Scientist: The target is a DUF1643 domain-containing protein from the Bacillus cereus group: MKNSIINSEAKYSEDEERRYSLIRVWNEKKPKAVAILFNPAIATHIKFDKSTFLCMNKAIDNKCGSIEIVNLFSKRSPRKKKLPKKYRVFEQENFDIIKEAVESASFVIVGWGKGGEAMTEQSCFKDLLTEHEKKLYYFGLYEEDNIPKHPSRGFGEKSKLYNYEISK

The starting minibinder is: QELKVLEVIIFSKLGIDDDGNEVEIPFEDTKYNKGIRRTTITMAVPESEEDDDAIKKAARVLLEL

Folding the sequences together gives this model.
């Protein structure tokens, strides 16, 4: 028998209402992956949810040793509830964390779903995503609007990833 | 051979809110609870298991907790 170790670390706001990142590490000697999703669920650093589980599997398949989950909106919400509009706001601290995560990643999964375009169309996000376009991937697409589907929307371990193109 | 969870280090616990959703409840106030939460999970796996496959199996176990 041998040991396999997964270390998880999450960074929250002082009032714990916002989560800025969740990172899982299983091999520090391999490159980092990132997933950019919509907003955090409340109970994700203890129990794995399906979306982060699938993203972690894809990170492993792509020879990464860690995955960092970042979100367009930092406000945590209960599973199966839409994030209220009052929390769909730009936060410079959250963007700075996303930017650093993407810059240090070799492999990026995008999957914010409908409503995320209100944030990703802002100039700072558009510039960041354009600069790193070659390493952006998605599970599925709402083709008409070029919106990457959230990983929880009907995907599994055998689903393929595709290169995400900013301009359509 | 089945995977065994050997160790889980937790700085918070799961609870249930008024709507029946899972929620995170921090343990007592420590410097690790002030905005940072850590979990270390150690799994015992067969020596013959490839490392990537072992990690995927561990992640599956944690998904089903």
């Amino acid at each position: 028998m041998k040991n396999s170790i997964i270390n998880s670390e999450a960074k929250y706001s002082e009032d714990e209402e916002r989560r800025y990142s969740l990172i899982r590490v299983w091999n520090e000697k391999k490159p980092k992956a990132v997933a950019i999703l919509f907003n955090p669920a409340i109970a994700t650093h203890i129990k794995f949810d399906k979306s982060t589980f699938l993203c972690m599997n894809k990170a492993i398949d792509n020879k990464c040793g860690s995955i960092e989950i970042v979100n367009l909106f930092s406000k945590r919400s209960p599973r199966k509830k839409k994030l209220p509009k009052k929390y769909r706001v730009f936060e410079q601290e959250n963007f700075d964390i996303i930017k650093e995560a993407v810059e240090s990643a070799s492999f990026v999964i995008v999957g914010w779903g409908k409503g995320g375009e209100a944030m990703t169309e802002q100039s700072c996000f558009k510039d960041l995503l354009t600069e790193h376009e070659k390493k952006l991937y998605y599970f599925g697409l709402y083709e008409e609007d070029n919106i990457p589907k959230h990983p929880s929307r009907g995907f599994g371990e055998k689903s393929k990833l595709y290169n995400y193109e900013i301009s359509k | 051979q089945e995977l065994k969870v050997l160790e889980v280090i937790i700085f918070s616990k799961l609870g249930i809110d008024d709507d029946g959703n899972e929620v995170e409840i921090p343990f007592e106030d420590t410097k690790y609870n002030k905005g940072i939460r850590r979990t270390t999970i150690t799994m015992a796996v067969p020596e013959s298991e490839e490392d990537d496959d072992a990690i995927k199996k561990a992640a599956r176990v944690l998904l089903e907790l």

Every structure and change in binding discussed here is predicted, not measured.

Does the binder mutation R38H reduce affinity for the target?

Colleague: Arg38, on the binder's third strand, lies against target Glu9 and forms a salt bridge with it. Predicted affinity seems steady, so the starting design remains the baseline. His38 hydrogen-bonds to Glu9, which may compensate for the lost charge pair.

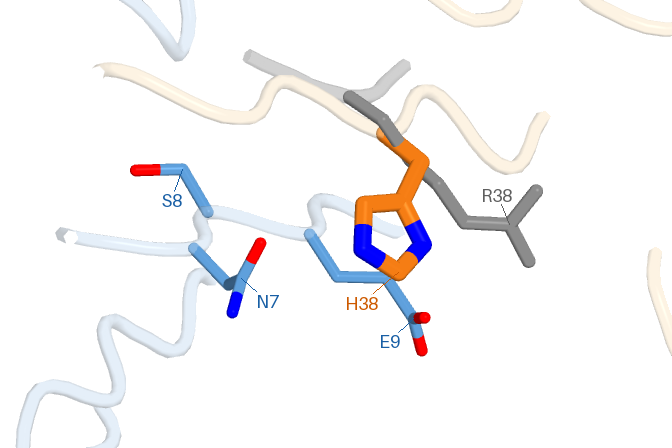
R38H, with the old side chain gray, the new one orange, and target Asn7, Ser8 and Glu9 blue. Here and below, any dashes link polar atoms that lie close in one sampled model; the description keeps to bonds found in a majority of the models.

Scientist: Do I41Q, V45Q, R60Y and L63I together strengthen the binder's hold?

Colleague: Third-strand Ile41 and Val45 pair backbones with target Ile6 and Lys2. On the helix, Arg60 meets target Phe53 and Glu157, while Leu63 meets target Phe48, Asp49 and Phe53. Predicted binding gets weaker, and all four are dropped. No reliable pose emerges. Making two hydrophobic positions polar may hurt, but no single mutation can be blamed.

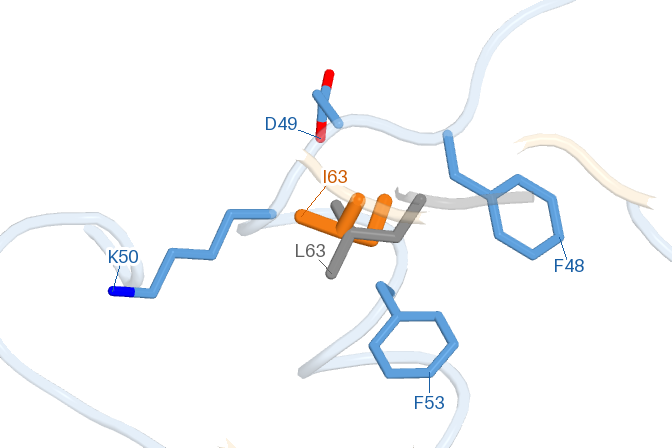
L63I with target Phe48, Asp49, Lys50 and Phe53.

Scientist: Is A58L favourable or unfavourable?

Colleague: Ala58, on the helix, just grazes target Ile6. The prediction is favourable, and Leu58 joins the baseline. It rests against target Ile5 and Ile6, probably filling hydrophobic space that alanine leaves open. Binder Glu47 also gains contact with target Lys2.

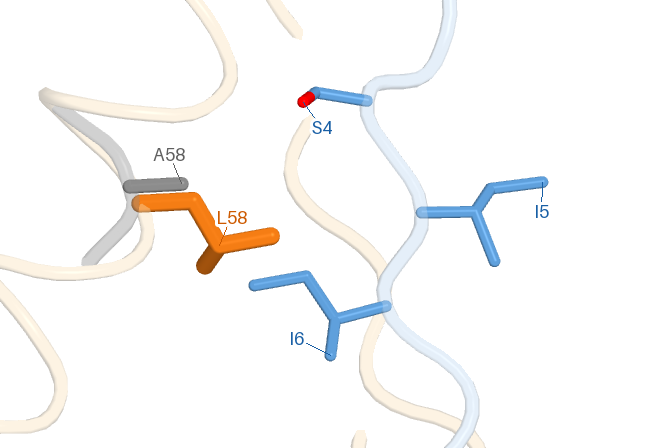
A58L with target Ser4, Ile5 and Ile6.

Scientist: Are N33P, K34D, R37N and L58A together a gain or a loss?

Colleague: Second-strand Asn33 has no stable contact, and loop residue Lys34 touches target Glu14. Third-strand Arg37 meets target Ala10, Tyr12 and His45 and salt-bridges to Glu16, while Leu58 covers target Ile5 and Ile6. Seemingly a loss in predicted binding, so the baseline stands. Asn37 gives up His45 and Glu16, Asp34 only brushes target Tyr12, and Ala58 undoes the previous round's packing. Any of these could contribute.

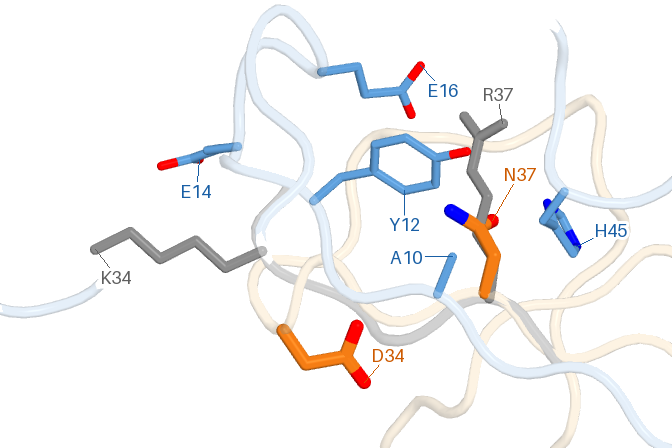
R37N and K34D with target Ala10, Tyr12, Glu14, Glu16 and His45.

Scientist: Does E49M reduce affinity?

Colleague: Glu49, in the loop before the helix, has a backbone hydrogen bond to target Lys2. Computed affinity seems steady, and the baseline keeps glutamate. Met49 makes the same bond, which presumably needs no side-chain charge.

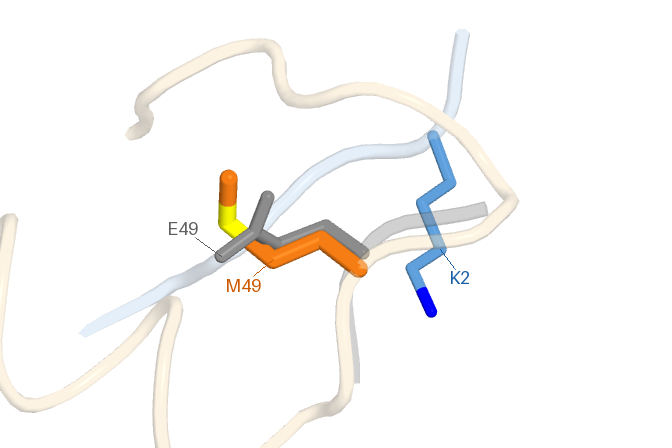
E49M with target Lys2.

Scientist: Does E49L strengthen the hold?

Colleague: It replaces that same glutamate bonded to target Lys2. Predicted binding gets far weaker, and the mutation is dropped. There is no dependable pose to explain why. Since methionine is tolerated, leucine's branched shape is a likelier cause than the lost charge.

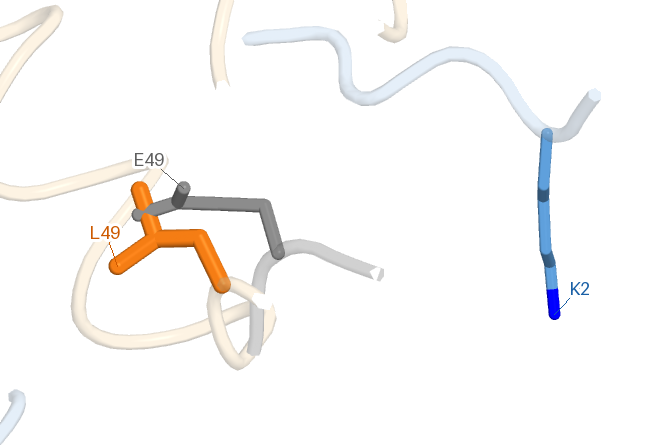
E49L with target Lys2.

Scientist: Is L62A favourable or unfavourable?

Colleague: Leu62, late in the helix, leans on target Phe48 and shares a backbone hydrogen bond with it. It is predicted to be favourable and is kept. Ala62 preserves both contacts, while binder Ile41 now reaches target Ile6 and Phe48, and binder Ile55 reaches Ile6 too. The smaller side chain may let these neighbours settle closer.

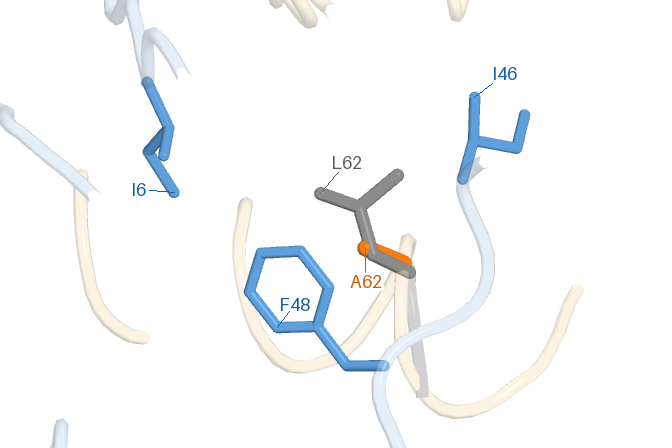
L62A with target Ile6, Ile46 and Phe48.

Scientist: Would you call I9K, R37Y, E50D and R60K a gain or a loss?

Colleague: First-strand Ile9 and loop residue Glu50 lack lasting contacts. Arg37 meets target Ala10, Tyr12 and Glu16, and Arg60 meets target Phe53 and Glu157. Seemingly a predicted gain, so all four carry forward. Tyr37 retains its predecessor's partners, hydrogen-bonding to Glu16, and adds target His45. Lys60 behaves like arginine, Lys9 and Asp50 make no regular contact, and binder Lys13 gains a salt bridge to target Glu16. The aromatic ring plausibly helps, but this round does not isolate it.

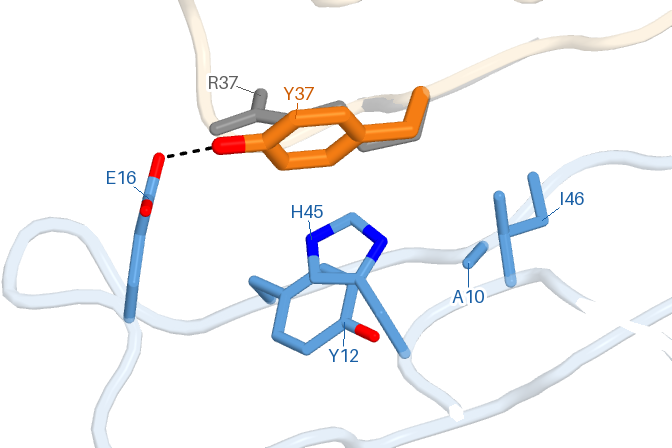
R37Y with target Ala10, Tyr12, Glu16 and His45.

Scientist: Does L6W reduce affinity?

Colleague: First-strand Leu6 only skims target Asn3. Yes, modelled affinity seems to decrease, so leucine stays. Trp6 finds no stable partner, and binder Thr42 loses its contact with Asn3, perhaps because the bulky ring disturbs the sheet.

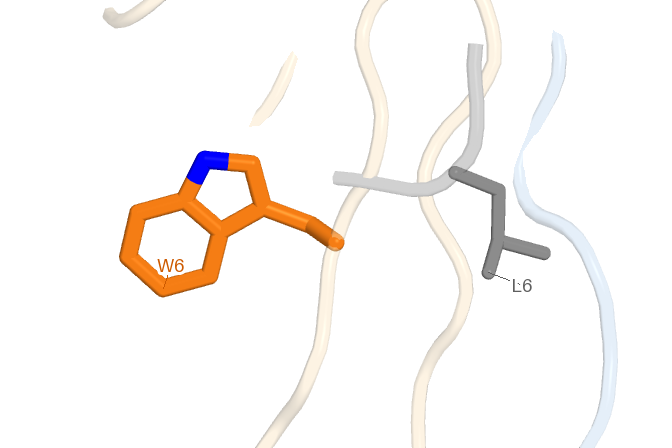
L6W, with the old binder overlaid on the new pose and no target residue near enough to draw.

Scientist: Does D51G strengthen the hold?

Colleague: Asp51, at the start of the helix, salt-bridges to target Lys2. No, predicted binding gets far weaker, and aspartate stays. Gly51 hardly reaches Lys2, and the bridge from binder Lys13 to target Glu16 also goes. Glycine removes the charge and may loosen the helix.

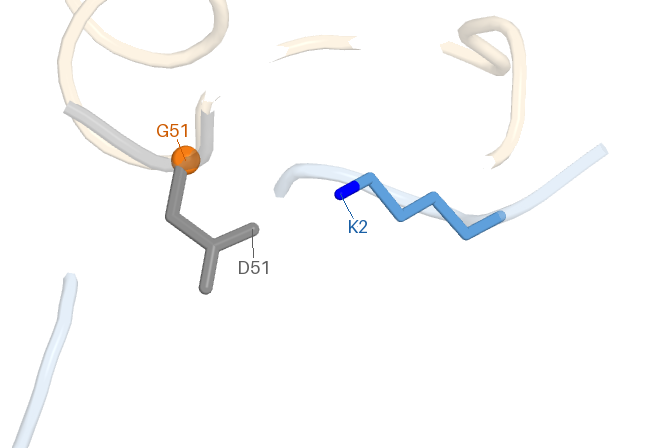
D51G with target Lys2.

Scientist: Is I55F favourable or unfavourable?

Colleague: Helix residue Ile55 nestles among target Ser4, Ile6, Trp26 and Ile60. Unfavourable, by prediction, so the baseline holds. Phe55 keeps Ser4 and Trp26 but loses both isoleucines, suggesting that a large flat ring fits this hydrophobic patch poorly.

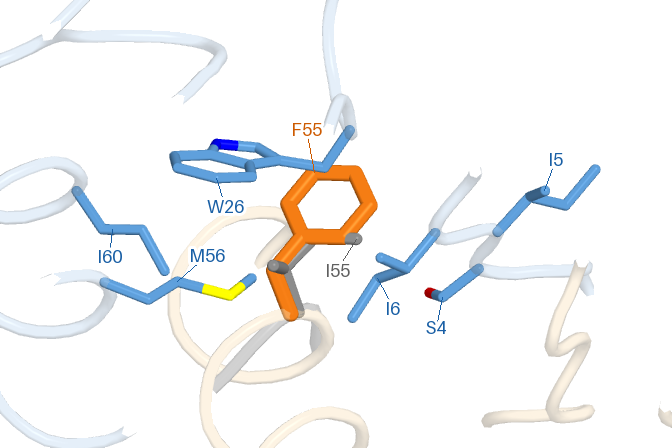
I55F with target Ser4, Ile6, Trp26 and Ile60.

Scientist: Is P46V a gain or a loss?

Colleague: Pro46, just past the third strand, lightly touches target Met1 and Lys2. Seemingly a large loss in computed binding, so proline stays. The variant has no trustworthy pose, and such faint contacts cannot explain that. Proline's rigidity may organise the loop.

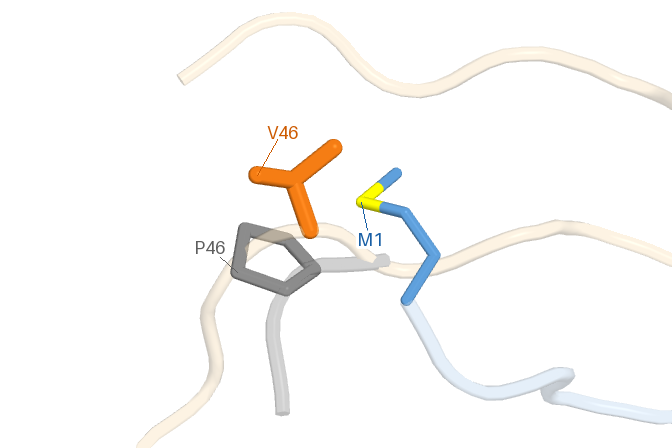
P46V overlaid on the earlier design's pose, with target Met1.

Scientist: Does A54L reduce affinity?

Colleague: Ala54, on the helix, grazes target Ser4. Yes, predicted affinity seems to fall sharply, and alanine stays. No convincing pose is found. There may be no room for leucine here, unlike at position 58.

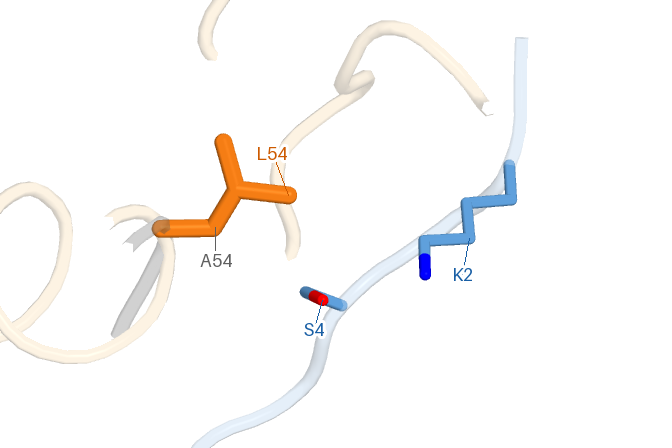
A54L with target Lys2 and Ser4.

Scientist: Does K34G strengthen the hold?

Colleague: In this baseline, loop residue Lys34 has no persistent target contact. Yes, it strengthens predicted binding and is kept. Gly34 merely brushes target Tyr12, Ser13 and Glu14, which explains little. Its flexibility may ease the turn into the third strand.

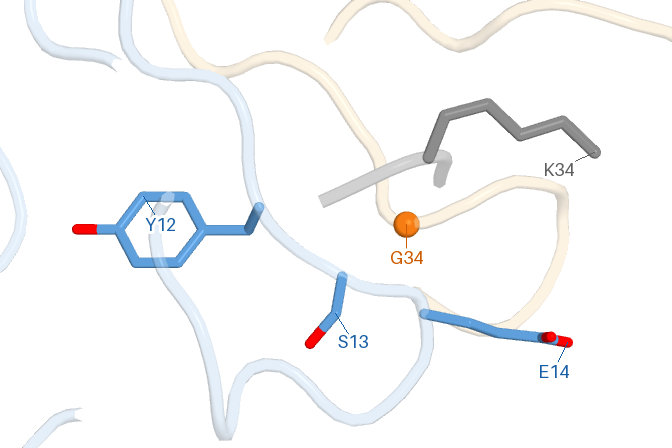
K34G, with the old binder overlaid on the new pose, beside target Tyr12, Ser13 and Glu14.

Scientist: Is V45D favourable or unfavourable?

Colleague: Val45 ends the third strand, engaging target Lys2 through backbone pairing and packing. The prediction is strongly unfavourable, so valine stays. Asp45 scarcely meets Lys2, and although some contacts appear elsewhere, binder Ile41 loses its packing against target Ile6 and Phe48. Aspartate suits strands poorly, which probably outweighs any attraction to lysine.

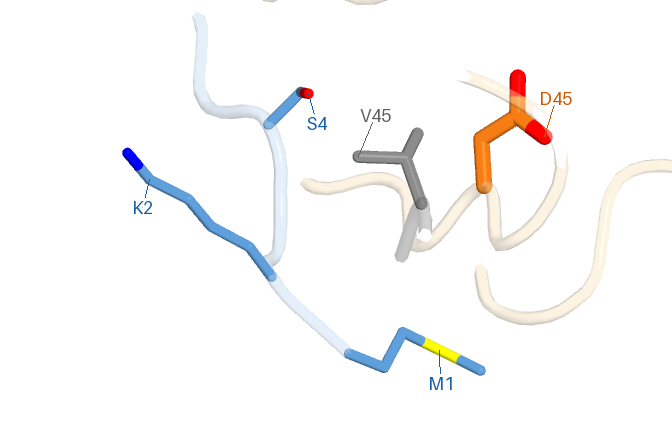
V45D with target Met1, Lys2 and Ser4.

Scientist: Are P26K and E49M together a gain or a loss, in your view?

Colleague: Second-strand Pro26 has no consistent contact, and Glu49 has its backbone bond to target Lys2. Seemingly a large predicted gain, and both enter the baseline. Met49 keeps that bond. Lys26 finds no partner, but binder Phe11, Phe27 and Asp29 gather on target Ile46 as binder Thr39 leaves it. Removing proline may let the strands rearrange. E49M alone looks neutral, but on an earlier baseline, so the credit remains uncertain.

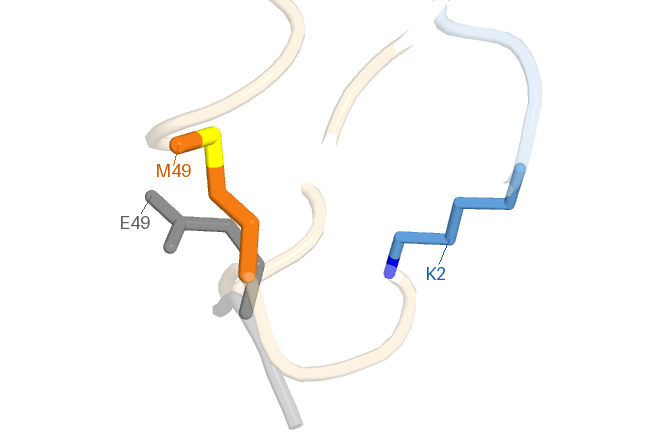
E49M beside target Lys2.

Scientist: Which design is best overall?

Colleague: That one, predicted to bind far better than the start. It carries I9K, P26K, K34G, R37Y, E49M, E50D, A58L, R60K and L62A.

Scientist: Does Y37W reduce its affinity?

Colleague: Tyr37 pairs backbones with target Ala10, lies against Tyr12, Glu16 and His45, and hydrogen-bonds to Glu16. No, expected affinity seems steady, and tyrosine stays. Trp37 keeps all those partners except Glu16, suggesting that aromatic packing can serve without that side-chain hydrogen bond.

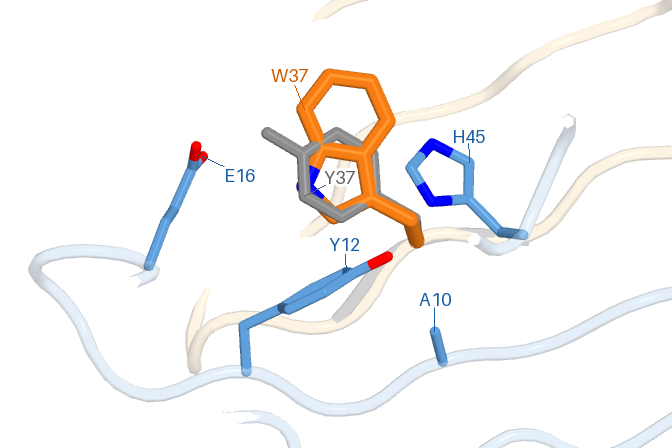
Y37W with target Ala10, Tyr12, Glu16 and His45.

Scientist: What is the final sequence?

Colleague: It is: QELKVLEVKIFSKLGIDDDGNEVEIKFEDTKYNGGIYRTTITMAVPESMDDDDAIKKLAKVALEL

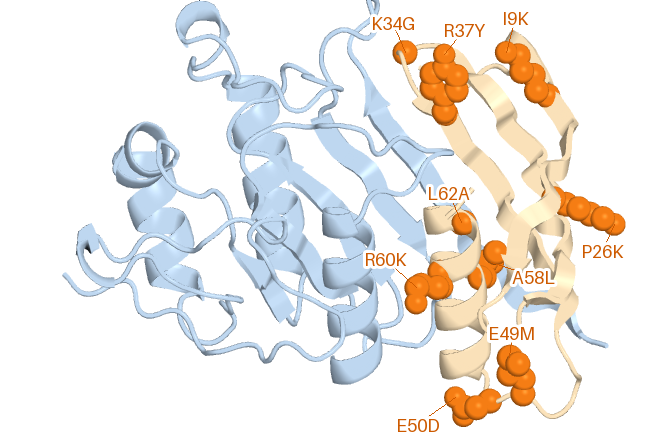
The final complex, with the target pale blue, the binder pale orange and side chains that differ from the start as orange spheres.

Scientist: What does this target want from a binder?

Colleague: The predictions favour a strand, roughly binder positions 35 to 45, pairing backbones with target Lys2 through Tyr12. It carries an aromatic residue at 37, a polar partner for target Glu9 at 38, and branched hydrophobic residues at 41 and 45. On the helix, they favour aliphatic Ile55, Leu58 and Leu63 against the target's hydrophobic surface, small residues at 54 and 62, an acid at 51 for target Lys2, and a base at 60 for target Glu157. Glycine at 34 and packing around target Ile46 also accompany better predicted binding.

They disfavour tryptophan at 6, aspartate at 45, valine in place of Pro46, leucine at 49 or 54, glycine at 51 and phenylalanine at 55.